# Shaping a nanobody against a sponge death domain protein

The target was the death domain-containing protein from Amphimedon queenslandica.

Target sequence: MASFGAISILYGRTLNIGDLDEVIALLERHNYSKASYNRLGLRLKISQNTLEKIKKDYREVDPCFTECLASWLRKADGVKKPTIGTLIAALRGIGENAVADGIDRERQ

Starting nanobody, numbered sequentially rather than by an antibody scheme: QVQLQESGGGLVQPGGSLRLSCAASGRTSSILLLGWFRQAPGKGREFVASILWFKNTTDYTDSVKGRFTISRDNAKNTMYLQMNNLKPEDTATYYCARSYATGLISSPEEYYHWGQGTQVTVSS

Computed backbone of the complex, before any changes:
Amino acid sequence: MASFGAISILYGRTLNIGDLDEVIALLERHNYSKASYNRLGLRLKISQNTLEKIKKDYREVDPCFTECLASWLRKADGVKKPTIGTLIAALRGIGENAVADGIDRERQ
Amino acid sequence: QVQLQESGGGLVQPGGSLRLSCAASGRTSSILLLGWFRQAPGKGREFVASILWFKNTTDYTDSVKGRFTISRDNAKNTMYLQMNNLKPEDTATYYCARSYATGLISSPEEYYHWGQGTQVTVSS
């Protein structure tokens, strides 16, 4: 299967659950710390109630992070437009500026 | 992305046992739900069992309950299907598959990554 650059596949459109692997890969190659997933989720407009349920259901950081992104991509809690732009803004909102800058540079 | 590879199929007599393995590679930290399906000649893919990867929650199709056990080994990134008391109607190609769902799902249309299959033949 031919491989595309992850960011080019993701730009210019509303993301969906099929993009989960590529969004995770994007965050990982820019060294996003998964421990801040709760704060990221809140900035992505996932409710505190949903994030508490995720923590209860999965407990460990990695599956919690994965489920948080999955919820966002499924538009949980009334999320309207999961896009790379809203991800970058959320990352800056929680102080992950180096991660946001790295992702933003791939876009350019 | 996730890649799946089945192994452990073979020829067995009725009443026998086999253990299938599904080795996951690639972005395995994104796996939330894995399942086993089977396909007999001339039929569609049939749900067999599923497991939520990070929880101890499983589901089985009625015809295998009490005979098959799905399990996982997180250290090896491997799912298993222990098949006991095998019957001729269990003869099929067995596939493992990955879904993005966070609840147990039996519909093959909700699974997005598939292994290549392993043949199980139950005959005297």

Every structure here was computed, and every effect on binding was judged from a predicted interface, with nothing measured.

## The CDR1 and CDR2 contacts

The first mutant combined S29Y in CDR1 with F54Y in CDR2, and it was predicted to boost binding. Ser29 had made a backbone hydrogen bond to the target's Thr66. Tyr29 instead lay against target residues Ile24, Glu28, Lys34, Asp62 and Phe65 and hydrogen-bonded to Glu28. The binder's Arg27 also settled against that glutamate, while its Ser30 lost a hydrogen bond to target Asp21.

Tyr54 rested on the target's Tyr58 and Pro63, just as phenylalanine had. The broader footprint at position 29 offered a plausible explanation, but the two mutations were not separated. Both were carried into the running best.

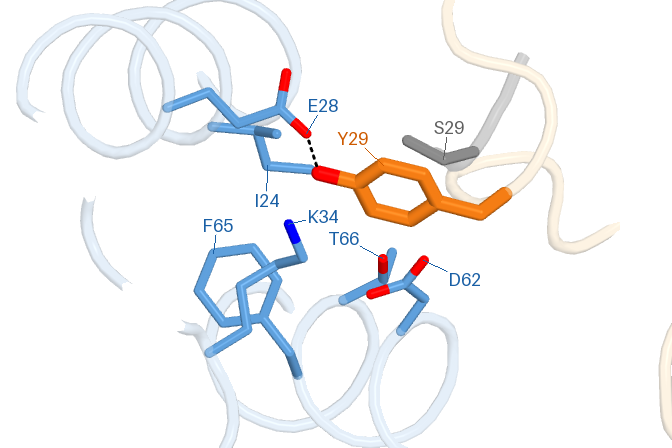
S29Y, with the old side chain in gray, the new one in orange, and target residues including Ile24, Glu28 and Phe65 in blue. Dashes in these pictures mark polar contacts in a single prediction; a bond that most other predictions lack is treated as absent in the text.

L32F, also in CDR1, was predicted to diminish binding and was dropped. Leu32 had touched the target's Thr66, and phenylalanine reached target Leu20 and Ala70 as well. However, the binder's Tyr29 came away from target Lys34 and Phe65, and its Arg27 stopped packing against target Glu28. The larger ring may have displaced the rest of the loop.

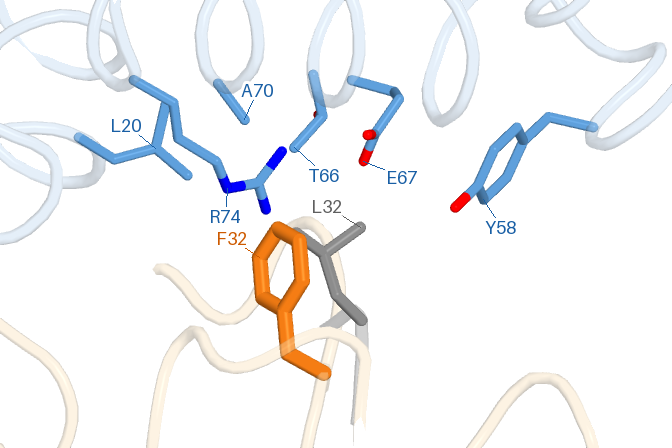
L32F beside target residues Leu20, Thr66 and Ala70.

Pairing Y29F with Y54P sharply diminished predicted binding. The first mutation removed the hydroxyl available to the target's Glu28, and the second removed the aromatic ring lying on target Tyr58 and Pro63. The nanobody could no longer be placed reliably, so there were no new contacts to show which loss mattered more.

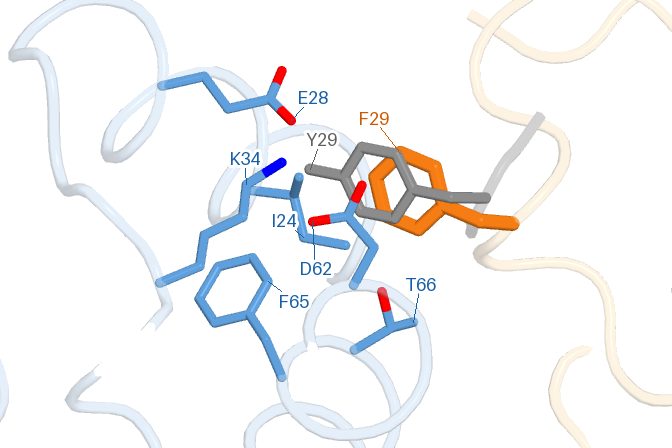
Y29F with target residues Ile24, Glu28, Lys34 and Phe65.

With Y29V alone, binding was predicted to diminish. Valine recovered the backbone hydrogen bond to the target's Thr66, but of the tyrosine's target partners it kept only Asp62. Over in CDR2, Lys55 lost its salt bridge to target Asp57. Valine was probably too short to span the patch.

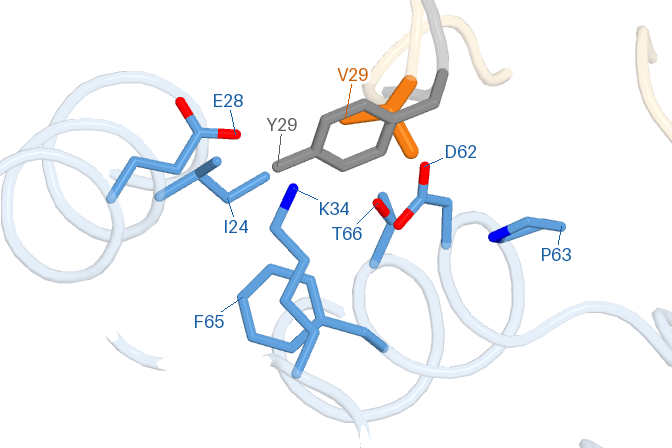
Y29V among target residues Glu28, Asp62, Phe65 and Thr66.

Y29T likewise diminished predicted binding. Threonine behaved much like valine, touching the target's Asp62 and making a backbone hydrogen bond to its Thr66. The bond to target Glu28 was gone, suggesting that a hydroxyl close to the backbone could not replace one at the tip of a ring. Tyr29 stayed.

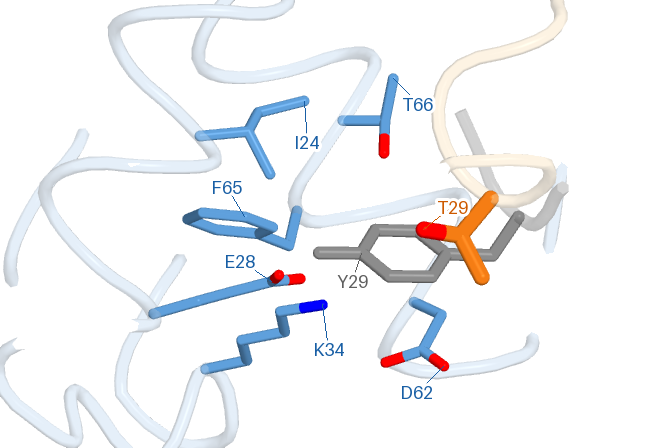
Y29T near the target's Glu28, Asp62 and Thr66.

## CDR3 and its neighbor CDR2

A mutant carrying Y54I in CDR2 and Y100R in CDR3 was predicted to diminish binding greatly. Tyr100 had covered the target's Ile17, Gly18, Leu20 and Asp21, with a hydrogen bond to Asp21 and a backbone one to target Arg74. Arginine might seem a natural partner for aspartate, but no trustworthy binding arrangement emerged. Both mutations removed flat aromatic surfaces, and neither could be blamed alone.

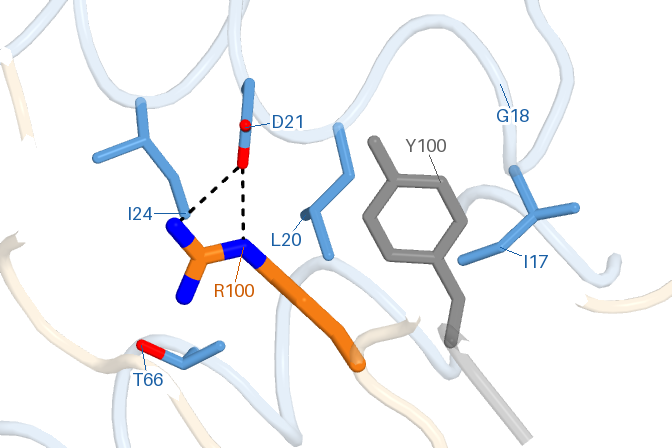
Y100R with target residues Ile17, Gly18, Leu20 and Asp21.

T102S, in CDR3, gave a large predicted boost to binding and joined the running best. Thr102 had pressed against the target's Glu67 and Arg74, whereas serine only grazed those residues and target Tyr58. These lighter contacts did not explain the gain. One possibility was that threonine's extra methyl group sat awkwardly between the charged side chains.

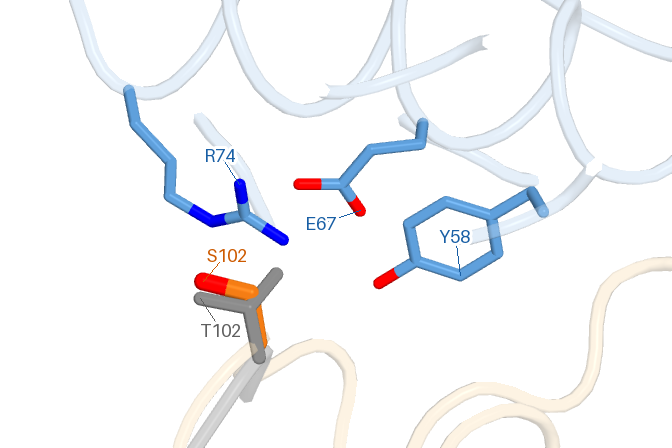
T102S next to target residues Tyr58, Glu67 and Arg74.

At the next CDR3 position, G103E was predicted to boost binding, and it too was kept. Neither glycine nor glutamate made lasting contact with the target. Yet the binder's Ser102 now hydrogen-bonded to target Glu67 and Arg74, and its Tyr29 regained a variable contact with target Ile24. Replacing a flexible glycine may have steadied the loop and positioned the serine.

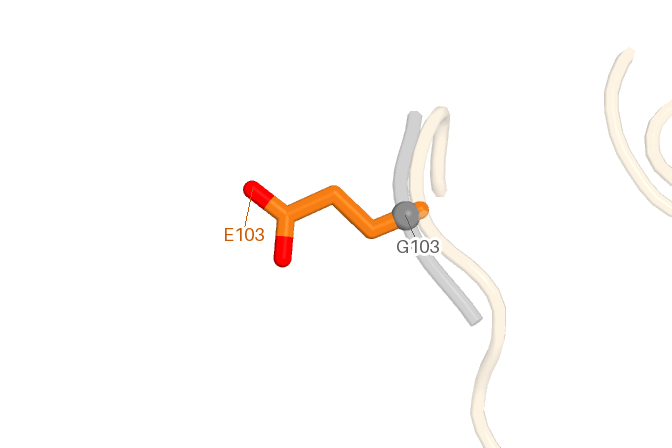
G103E, with no target residue close enough to be drawn.

Back in CDR2, Y54E strongly diminished predicted binding. Glutamate still lay against the target's Tyr58 and Pro63, but the binder's Tyr29 lost touch with target Asp62 and Phe65. A flexible, charged side chain was probably a poor substitute for an aromatic face on these rings, especially with the target's Asp57 nearby.

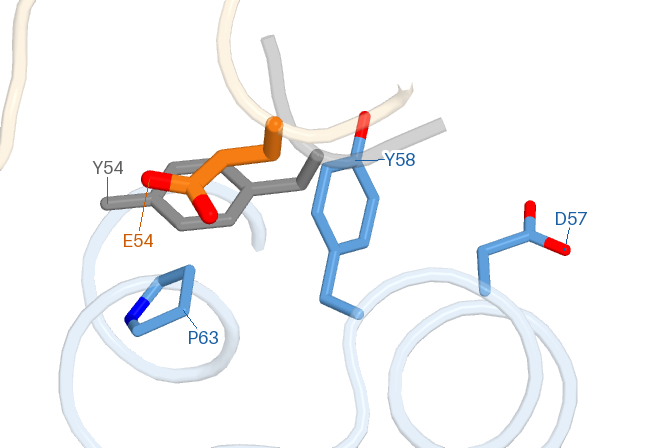
Y54E alongside the target's Asp57, Tyr58 and Pro63.

Y100F left predicted binding about the same. Phenylalanine preserved the packing on target Ile17, Gly18, Leu20 and Asp21, along with the backbone hydrogen bond to target Arg74. The hydrogen bond to Asp21 disappeared, as did the contact between binder Tyr29 and target Ile24. The ring therefore seemed more important than its hydroxyl, though the running best kept tyrosine.

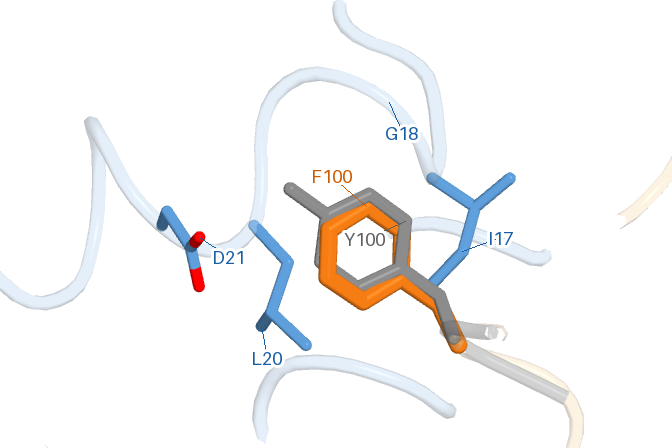
Y100F against target residues Ile17, Gly18, Leu20 and Asp21.

On its own, Y54P was predicted to diminish binding severely. Proline touched the target's Tyr58 but no longer its Pro63, and binder Tyr29 slipped off target Phe65. Proline offers less surface and restricts the backbone, either of which could have hurt. Together with the glutamate result, this pointed to a preference for an aromatic ring at position 54.

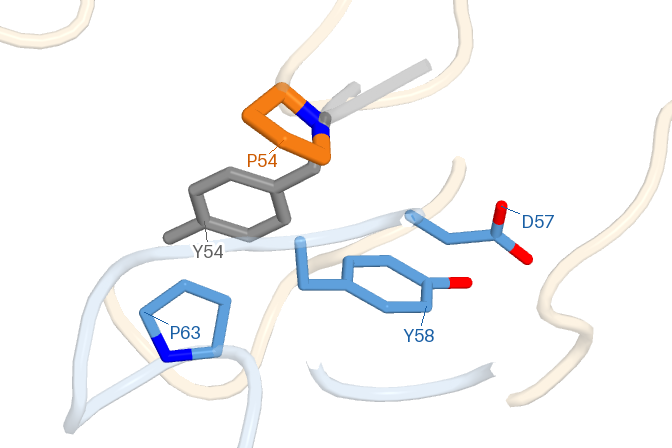
Y54P with target residues Asp57, Tyr58 and Pro63.

Y112F, toward the end of CDR3, made no appreciable difference to predicted binding and was not adopted. Tyrosine had only brushed the target's Ile17 and Gly18, and phenylalanine had no consistent contact. At the rim of the interface, there was apparently little to lose.

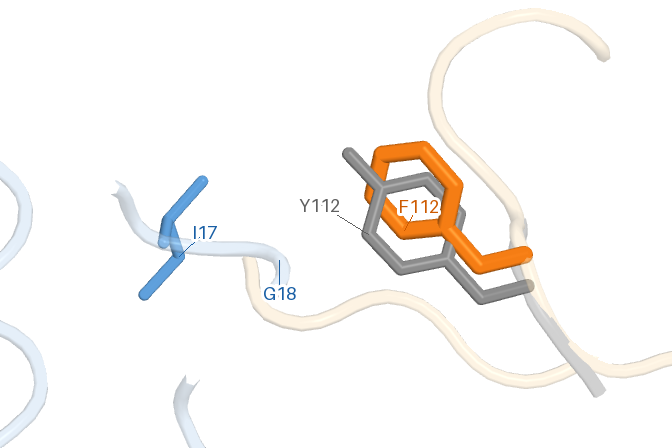
Y112F near target residues Ile17 and Gly18.

## The loops and the target's charged residues

R27K, in CDR1, was predicted to diminish binding by a wide margin. Arg27 had stretched across the target's Ile24, Ala25 and Glu28, forming a salt bridge with the glutamate. Lysine kept that bridge but lost Ala25, and binder Tyr29 stopped packing against target Glu28. Charge alone seemed insufficient, perhaps because arginine's longer reach and flat tip helped seat the loop.

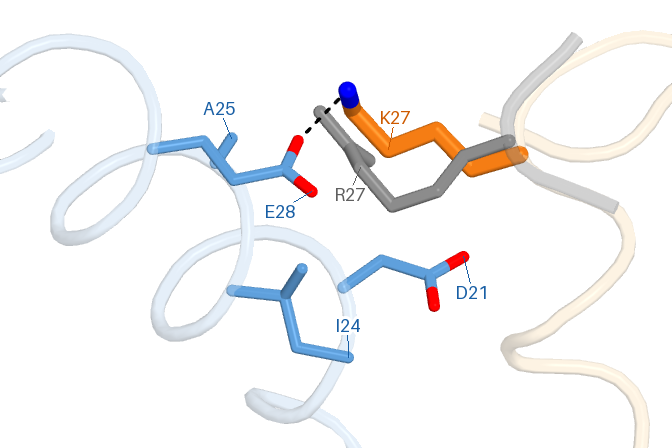
R27K beside target residues Ile24, Ala25 and Glu28.

Predicted binding also diminished with Y29D. Aspartate traded the tyrosine's broad packing for a salt bridge to the target's Lys34, while placing its negative charge near target Glu28. The binder's Tyr100 also lost its hold on target Asp21. The new ion pair apparently could not pay for the missing ring and the likely repulsion.

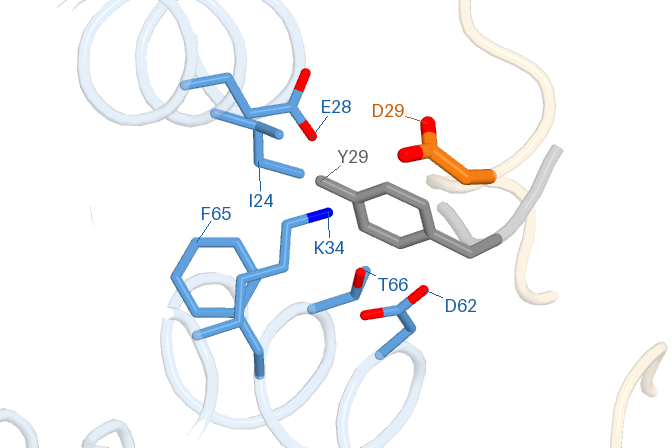
Y29D with target residues including Glu28, Lys34 and Asp62.

Together, L32Y and S102D greatly diminished predicted binding. Tyr32 extended beyond the target's Thr66 to its Leu20 and Glu67, hydrogen-bonding to the latter. Asp102 exchanged serine's hydrogen bonds for a salt bridge with target Arg74, but sat close to the like-charged Glu67. As with L32F, binder Tyr29 lost packing on target Lys34 and Phe65, though here it gained a hydrogen bond to the lysine. Crowding, repulsion or both could have been responsible.

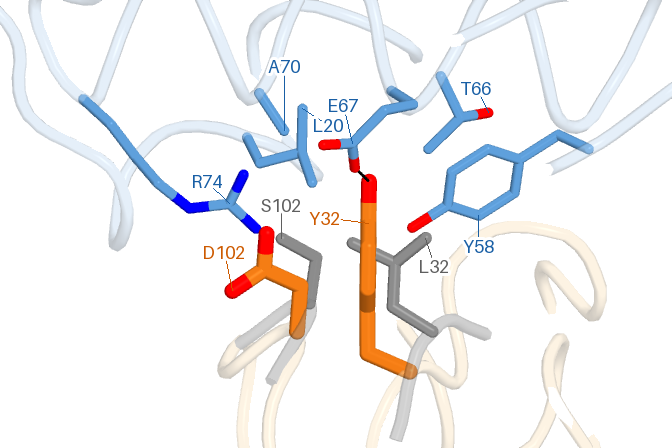
L32Y and S102D with the target's Leu20, Thr66, Glu67 and Arg74.

The CDR1 pair Y29E and S30D was predicted to diminish binding steeply. Tyr29 had covered the patch containing target Glu28 and Asp62, while Ser30 had skimmed target Asp21, Ile24 and Thr66. The mutant's position on the target was too uncertain for contacts to be read. Losing the ring and bringing more negative charge to an acidic surface were both plausible causes.

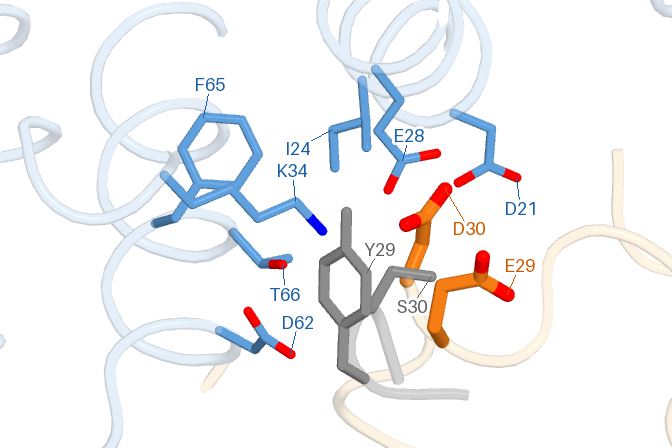
Y29E and S30D with target residues including Asp21, Glu28 and Asp62.

The reversion S102T markedly diminished predicted binding, so serine stayed. Threonine leaned on the target's Glu67 but made neither of serine's hydrogen bonds, to that residue or to target Arg74. Binder Tyr29 also lost contact with target Ile24. This mirrored the earlier swap and supported the idea that the methyl group hindered a good fit.

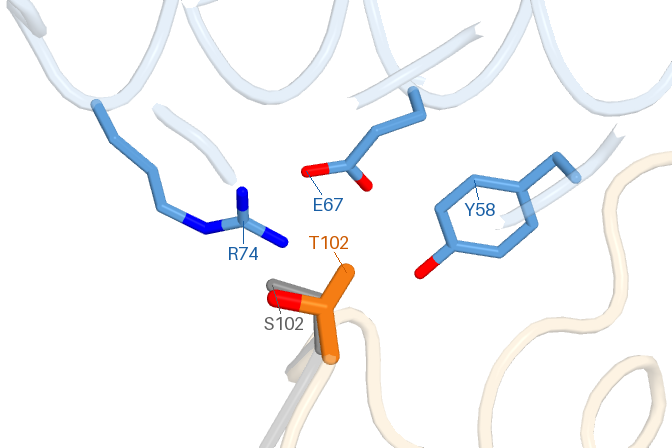
S102T next to the target's Tyr58, Glu67 and Arg74.

When Y29I was combined with Y54F, binding was predicted to diminish. Phe54 kept the contacts with target Tyr58 and Pro63. Ile29 reached the target's Lys34, Asp62 and Phe65 and made a backbone hydrogen bond to its Thr66, but missed its Ile24 and Glu28. Binder Tyr100 also lost its hydrogen bond to target Asp21. The contacts cast more suspicion on position 29, without isolating it.

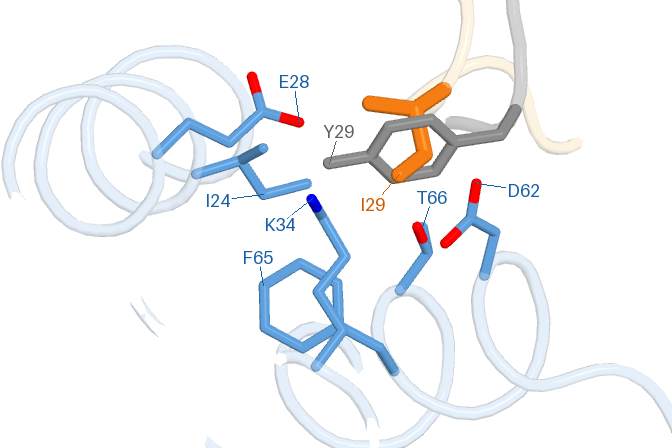
Y29I among target residues Glu28, Lys34, Asp62 and Phe65.

Y29L with Y112R diminished predicted binding as well. Arg112, like the tyrosine before it, hardly met target Ile17 and Gly18. Leu29 covered most of the old patch and made the backbone bond to target Thr66, but did not engage target Glu28. The binder's Arg27 lost its salt bridge to that glutamate, and its Leu32 left Thr66. Weaker contact around Glu28 was a possible cause, though a contribution from Y112R could not be excluded.

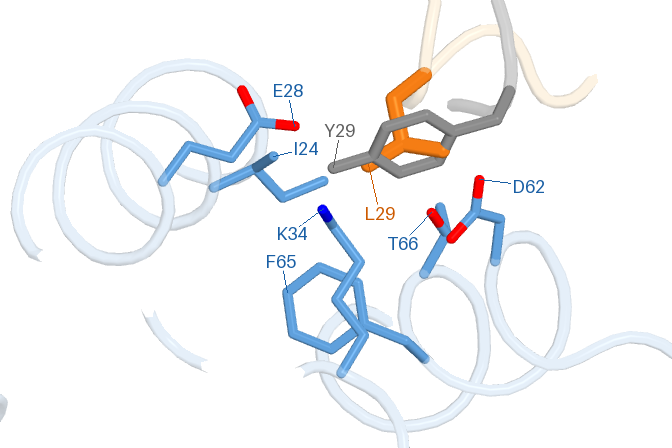
Y29L with the target's Ile24, Glu28, Lys34 and Phe65.

## The interface as a whole

The best design overall carried S29Y, F54Y, T102S and G103E. Together they were predicted to boost binding greatly over the starting nanobody, and the interface was modelled with confidence.

Final sequence: QVQLQESGGGLVQPGGSLRLSCAASGRTYSILLLGWFRQAPGKGREFVASILWYKNTTDYTDSVKGRFTISRDNAKNTMYLQMNNLKPEDTATYYCARSYASELISSPEEYYHWGQGTQVTVSS

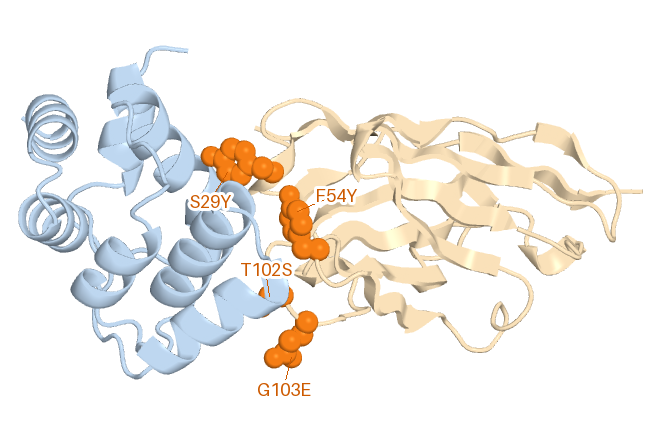
The whole final complex, with the target in pale blue, the binder in pale orange and the side chains that differ from the start as orange spheres.

In CDR1, the predictions favored arginine at 27 and tyrosine at 29, both engaging the target's Glu28, with the tyrosine spanning the patch to target Asp62 and Phe65. Leucine fared better than an aromatic ring at 32. In CDR2, they favored an aromatic residue at 54 against target Tyr58 and Pro63.

In CDR3, the predictions accepted either tyrosine or phenylalanine at 100. They favored serine at 102, bonding to target Glu67 and Arg74, and glutamate over glycine at 103. Salt bridges from binder Lys55 to target Asp57 and from binder Arg98 to target Asp21 also featured in the modelled interface, although neither position was varied.

The changes to avoid, on these predictions, were lysine at 27, smaller or acidic residues at 29, extra bulk at 32, glutamate or proline at 54, and threonine at 102. New acidic side chains fared poorly beside the target's own acids, even when they found a salt bridge.